The starting design was a nanobody directed at a two-component system response regulator from an Alphaproteobacteria bacterium.

Target sequence: MSKSVLIVEDNALVIEMYRSALRTLDVDVFEARNGQDALTLAAKHQPDLVLMDILLPGDSGYDVLKQMRASPGGGHPVVLAVTTAATKADAAKVANAGFNGLIPKPINIQNFIETVRRNLAG

Starting nanobody: QVQLQESGGGLVQPGGSLRLSCAASGRISSTSYLSWFRQAPGKEREFVAVALWGGDFTFYADSVQGRFTVSRDDAKNTVYLQMNSLKPEDTAVYYCAISSFFITTPFADYWGQGTQVTVSS

Backbone model:
């Protein structure tokens, strides 16, 4: 039974970097480039892990998380925030919003793969 | 390289208190997060509490909020978990962990060996 990851990222090059890195894992990968697609794919596929850029054009990742958690029939996936704004004040805001973690950009590829692997293994 | 050593576990009656210690060997970055996780028999390891080493940020699992307090002693390179109003459901092995970023799933750069807490009448 394959685990699944939803990537929420508007930049196609960043998406390809994530997809390429995740090829070493036995996971299904779904991609959304905006908040509405993220909500649609999360409801449809009920991913085990969501990697969410909190600075999305037209939407905030905070609002997307709130809506995702409120969706009827939706699961409660692990949702990790990904952002260039990884100050300590951002950790408090991220934690209080209900994210399960905050991964700073630029992403170290090896740490990214290990973080995904461990969050899916449990 | 950081090694973590938990201590302070034991048997306590419901309503009682315990204080766990986690001593770290080596330097801890001011940007590191020191956290406590616990694992009850037959369950997955779950988040309990986290503190930023170099600041005032703390965060608690809902199940322990208001009963548990995390603190640190910089001079002793030690983080503490004060556990008050203990309940039978707090029975678990408690693990100390260090991560370079905030995370509440069981991911960490370094883990301690764990200390047993048993809450039983």
């Amino acid at each position: 039974m394959s685990k699944s990851v939803l990537i929420v990222e508007d930049n196609a090059l960043v998406i390809e970097m994530y997809r390429s890195a995740l090829r070493t894992l036995d996971v299904d990968v779904f991609e959304a480039r905006n908040g509405q697609d993220a909500l649609t794919l999360a409801a449809k596929h009920q991913p085990d892990l969501v990697l969410m850029d909190i600075l999305l054009p037209g939407d905030s990742g905070y609002d997307v998380l709130k809506q995702m958690r409120a969706s009827p029939g939706g699961g409660h996936p692990v949702v990790l925030a990904v952002t260039t704004a990884a100050t300590k004040a951002d950790a408090a805001k991220v934690a209080n919003a209900g994210f399960n973690g905050l991964i700073p950009k630029p992403i170290n590829i090896q740490n990214f793969i290990e973080t995904v692997r461990r969050n899916l293994a449990g | 390289q950081v090694q973590l050593q938990e201590s302070g576990g034991g048997l306590v009656q419901p309503g009682g208190s315990l204080r766990l210690s986690c001593a770290a060997s080596g330097r801890i970055s001011s940007t590191s997060y020191l956290s406590w996780f616990r694992q009850a028999p037959g369950k997955e390891r779950e988040f309990v509490a986290v503190a930023l080493w170099g600041g005032d940020f703390t965060f608690y699992a809902d199940s322990v909020q208001g009963r548990f307090t995390v603190s640190r002693d910089d001079a002793k390179n030690t983080v503490y978990l004060q556990m008050n109003s203990l309940k039978p459901e707090d029975t678990a092995v408690y693990y100390c962990a260090i991560s370079s970023f905030f995370i509440t799933t069981p991911f960490a750069d370094y883990w301690g060996q764990g200390t047993q807490v048993t809450v039983s009448s």

Residues are numbered sequentially along each chain, not by an antibody scheme. The binder's CDR2, with Y33 of CDR1, lay against the target helix running from K88 to A95. CDR3 paired with the target backbone at N100 and L102 and reached a second helix bearing T115, R118 and N119. Every structure and binding effect described here is a computed prediction, not a measurement.

The first trial changed I to L at position 103 in CDR3, where the isoleucine grazed the target's L80, N100, G101, T115 and N119. The predicted interface was far worse than that of the baseline, the best design so far. No reliable binding pose emerged, a result that such light contacts did not explain.

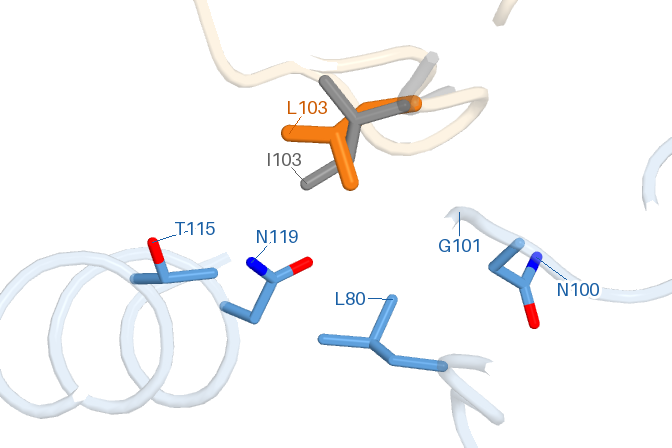
I to L at position 103, near target L80, N100, G101, T115 and N119, with the old side chain gray, the new one orange and target residues blue. Here and below, any dashes link polar atoms that lie close in one sampled model; a bond that most other predictions lack is treated as absent in the text.

Trial 2 changed F to Y at position 101, a CDR3 ring resting on the target's P104. In a word, the prediction was worse. The tyrosine kept P104, reached the target's I103 and hydrogen-bonded to T115, so the added contacts gave no account of the loss.

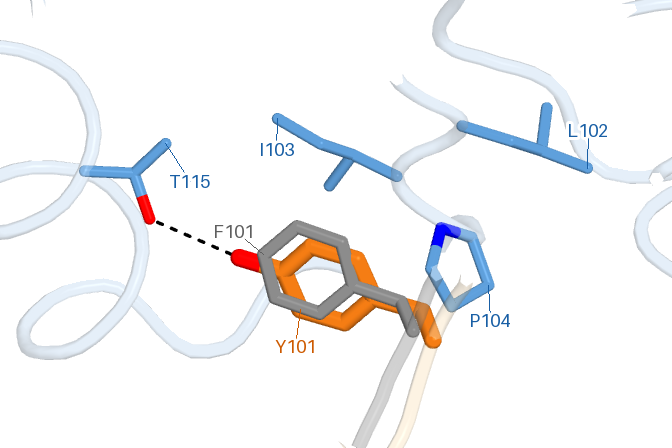
F to Y at position 101, with target L102, I103, P104 and T115.

Trial 3 changed F to S at position 59 in CDR2, where the ring lay against the target's A95. With this mutation, binding was predicted to weaken greatly. The variant had no dependable pose, probably because a small polar serine could not cover the exposed alanine as a broad ring did.

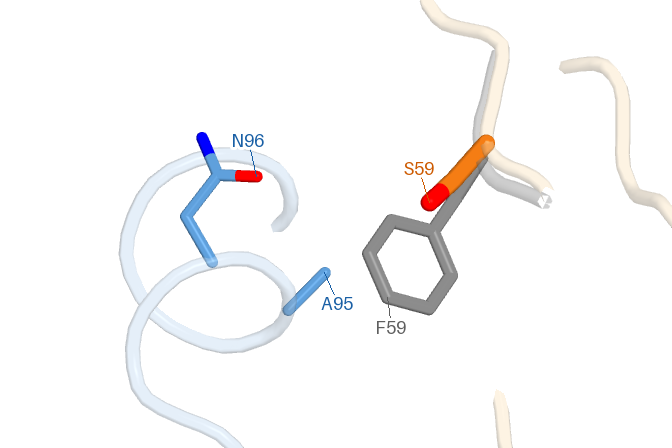
F to S at position 59, laid onto the earlier design's pose, with target A95 and N96.

Trial 4 combined F to L at position 101 with I to W at position 103, replacing the ring on target P104 and the isoleucine lying loosely near G101. The modelled interface fell far below the baseline's. No convincing pose was found, and the blame could not be assigned to either mutation alone.

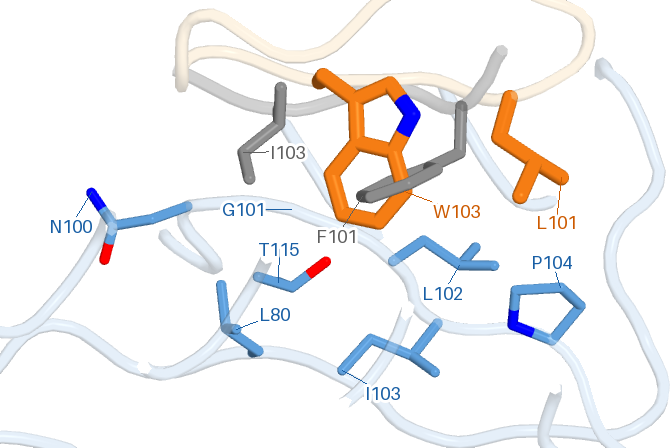
F to L at position 101 and I to W at position 103, with target L80, N100 through P104, and T115.

Trial 5 changed F to L at position 57, whose CDR2 ring spanned the target's A91, A92 and A95. The computed verdict was far worse. Leucine held A91 and A92 but missed A95, and the binder's F102 lost the target's V94. Alanines leave a helix face low and flat, which a ring presumably covered better than a shorter, branched side chain.

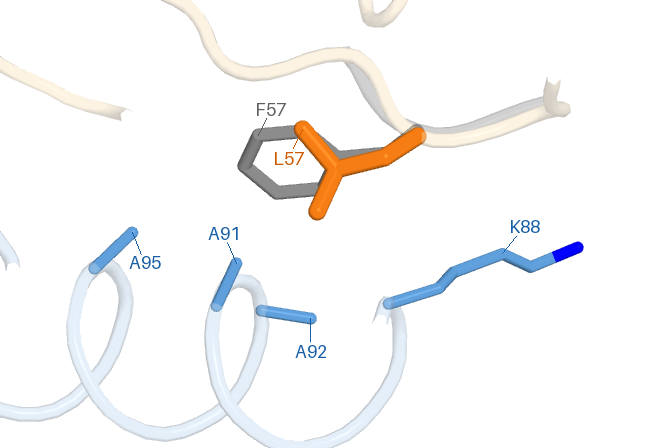
F to L at position 57, with target K88, A91, A92 and A95.

Trial 6 changed L to Y at position 52, a CDR2 residue packed against the target's K88. Binding was expected to weaken as a result. The tyrosine found no lasting contact with the target, although the binder's F102 gained one with A91. The larger side chain may have fitted poorly beside the lysine.

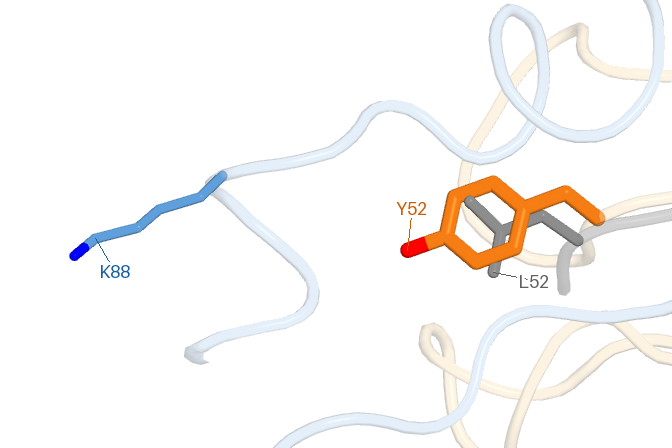
L to Y at position 52, with target K88.

Trial 7 paired F to V at position 57 with I to K at position 103, exchanging the ring over the target's alanines and the isoleucine near L80 and G101. The predicted interface was much poorer than the baseline's, and no pose could be trusted. Lost coverage of the helix or a charge in partly nonpolar surroundings could have been responsible, but the two were not separated.

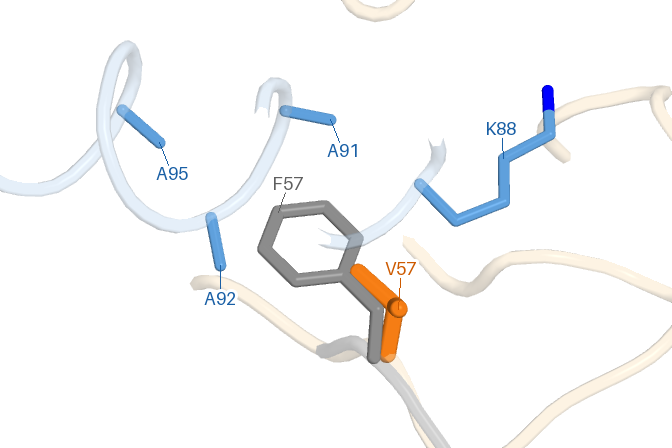
F to V at position 57, laid onto the earlier design's pose, with target K88, A91, A92 and A95.

Trial 8 changed F to A at position 107 in CDR3, where the ring pressed on the target's E114, T115 and R118. Summed up, the prediction was better, and this design became the baseline. Alanine touched only R118, but that arginine now also hydrogen-bonded to the backbone of the binder's A108 and formed a salt bridge with its D109. The ring had apparently stood in the way of these polar partners.

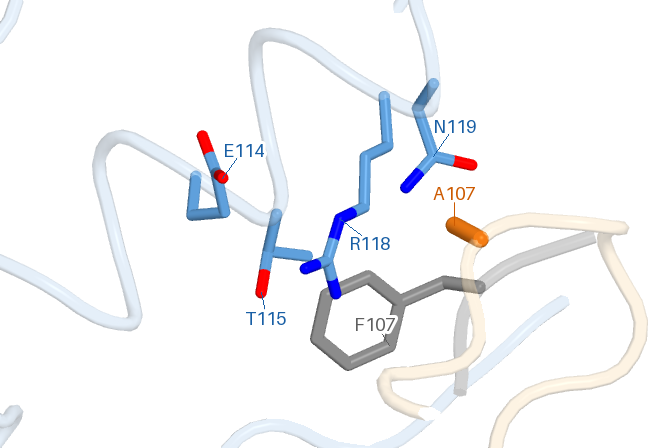
F to A at position 107, with target E114, T115, R118 and N119.

Trial 9 made I to L at position 103 on this baseline, where the isoleucine still brushed the target's L80, N100, G101, T115 and N119. Predicted binding stayed about the same, and the mutation was not kept. Leucine touched the same residues except T115, and the binder's A108 lost its hydrogen bond to R118. The contrast with the first trial suggested that this exchange depended on the rest of the loop.

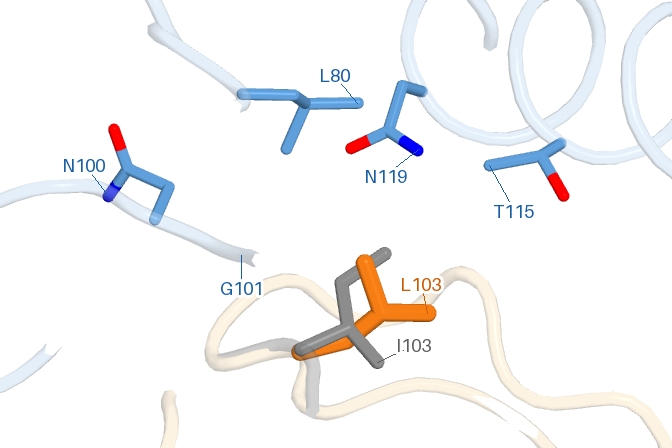
I to L at position 103, with target L80, N100, G101, T115 and N119.

Trial 10 changed A to F at position 108, the CDR3 residue whose backbone bonded to the target's R118. The computed interface was far worse than the baseline's. The ring only skimmed R118 and the bond disappeared, while the binder's D109 packed against R118 and came close to the target's E114. Bulk here may have shifted the loop and pushed the negative charges together.

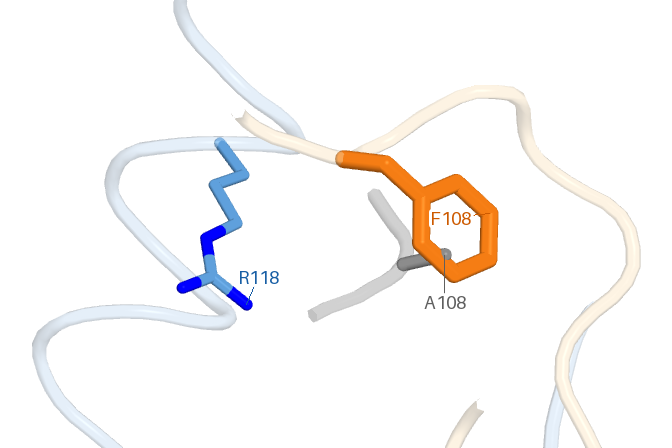
A to F at position 108, with target R118.

Trial 11 changed L to G at position 52, where the leucine by now made only glancing contact with the target's K88. The one-word forecast was better, and the glycine joined A107 in the baseline. It made no persistent contact itself, but the binder's W53 settled on T87 and K88, and its D56 on K88. Read alongside the tyrosine result, this suggested that room or flexibility at 52 let the neighbours reach the target.

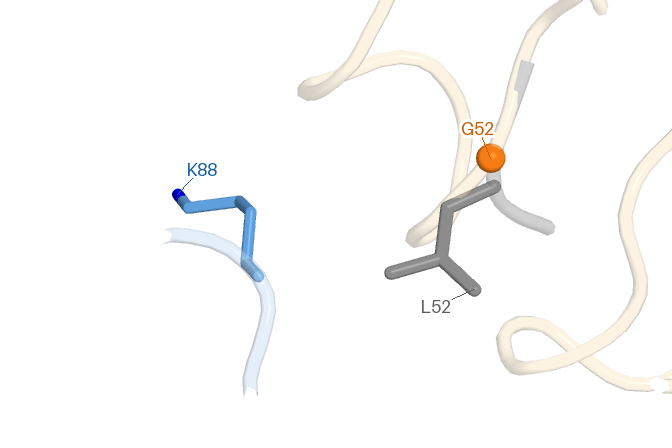
L to G at position 52, with target K88.

Trial 12 changed F to M at position 102 in CDR3, which packed on the target's V94, A95 and G101 and shared a backbone hydrogen bond with its L102. With methionine in place, binding was predicted to weaken. All those contacts survived and packing on L102 was added, so they did not explain the decline. A flexible chain may have filled the site less well than a rigid ring.

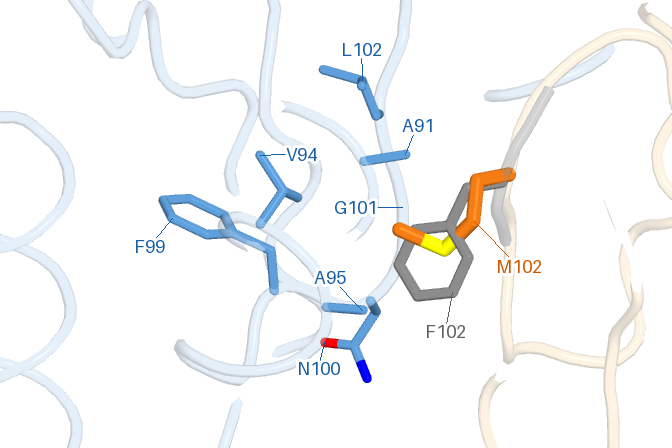
F to M at position 102, with target A91, V94, A95 and F99 through L102.

Trial 13 changed A to G at position 107, removing the methyl group that rested on the target's R118. The modelled interface was much worse than the baseline's. Glycine traded that packing for a backbone hydrogen bond to R118. Alanine thus seemed to strike a balance, leaving more room than phenylalanine while offering packing and backbone restraint that glycine lacked.

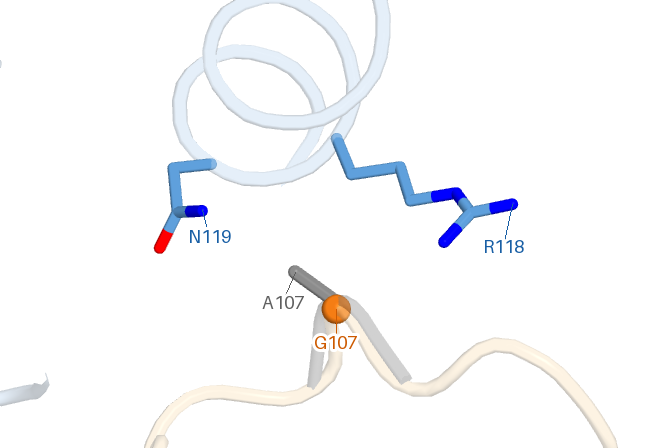
A to G at position 107, with target R118 and N119.

Trial 14 returned to I to L at position 103, where the isoleucine now lightly touched the target's N100, G101 and N119. In a word, the prediction was neutral, and the baseline stood. Leucine also grazed L80, and the binder's T104 gained a hydrogen bond to N100 while its F101 lost the target's L102. The gains and losses may have cancelled.

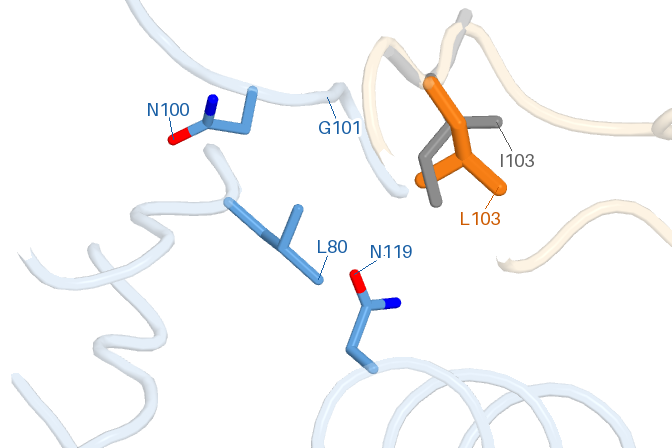
I to L at position 103, with target L80, N100, G101 and N119.

Trial 15 revisited F to Y at position 101, whose ring now lay against the target's L102, I103, P104 and T115. Binding was expected to remain much as it was, and the mutation was not adopted. Tyrosine kept only I103 and P104, yet the penalty seen in trial 2 did not recur, which again pointed to an influence of the surrounding design.

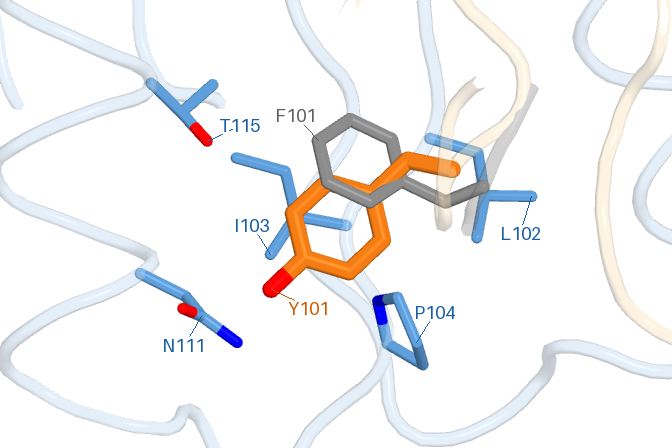
F to Y at position 101, with target L102, I103, P104, N111 and T115.

Trial 16 combined F to Y at position 101 with I to L at position 103, replacing the ring on the target's L102 to P104 and T115, and the isoleucine near N100, G101 and N119. The predicted interface was better than the baseline's, and both mutations were kept. Y101 packed on the target's I103, P104, N111 and T115, and L103 also packed on T115. The binder's T104 gained a hydrogen bond to N100, though its F102 lost V94. Since each mutation alone had been neutral on this baseline, the benefit appeared to be cooperative, perhaps through their shared hold on T115.

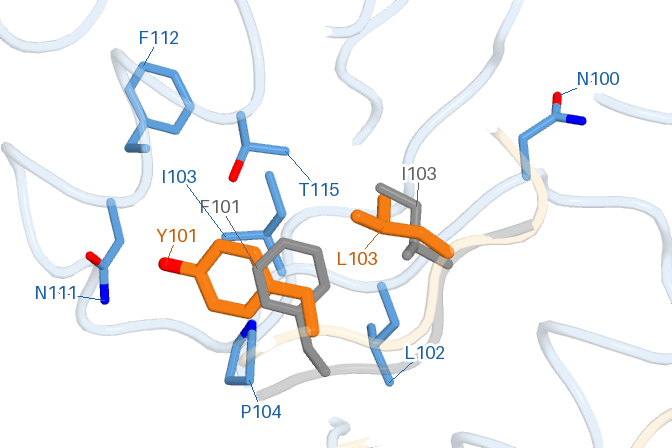
F to Y at position 101 and I to L at position 103, with target N100, L102, I103, P104, N111, F112 and T115.

That design, carrying G52, Y101, L103 and A107, was the best overall. Its interface was modelled with confidence and was predicted to be far better than the starting one.

Final nanobody: QVQLQESGGGLVQPGGSLRLSCAASGRISSTSYLSWFRQAPGKEREFVAVAGWGGDFTFYADSVQGRFTVSRDDAKNTVYLQMNSLKPEDTAVYYCAISSYFLTTPAADYWGQGTQVTVSS

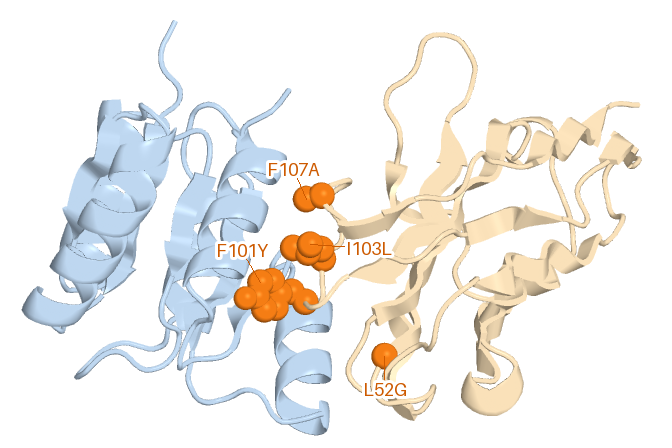
The whole final complex, with the target pale blue, the binder pale orange and the side chains that differ from the start as orange spheres.

On this target, the predictions favored aromatic rings at binder positions 57, 59 and 102, covering the alanine-rich helix around A95. They favored glycine at 52, with W53 packed on the target's T87 and K88, and D56 forming a salt bridge to K88. In CDR3 they favored Y101 and L103 as a pair against the target's T115. The polar anchors retained were backbone bonds from binder F102 and T104 to target L102 and N100, and threonine hydrogen bonds from 104 to N100 and from 105 to N119. Beside the target's R118, they favored alanines at 107 and 108, with D109 pairing with the arginine.

The changes to avoid, by the same predictions, were giving up the rings at 57, 59 or 102, placing a ring at 52, 107 or 108, and trimming 107 to glycine. More contacts at a mutated residue did not reliably mean better predicted binding, and a mutation's effect could change with its neighbours.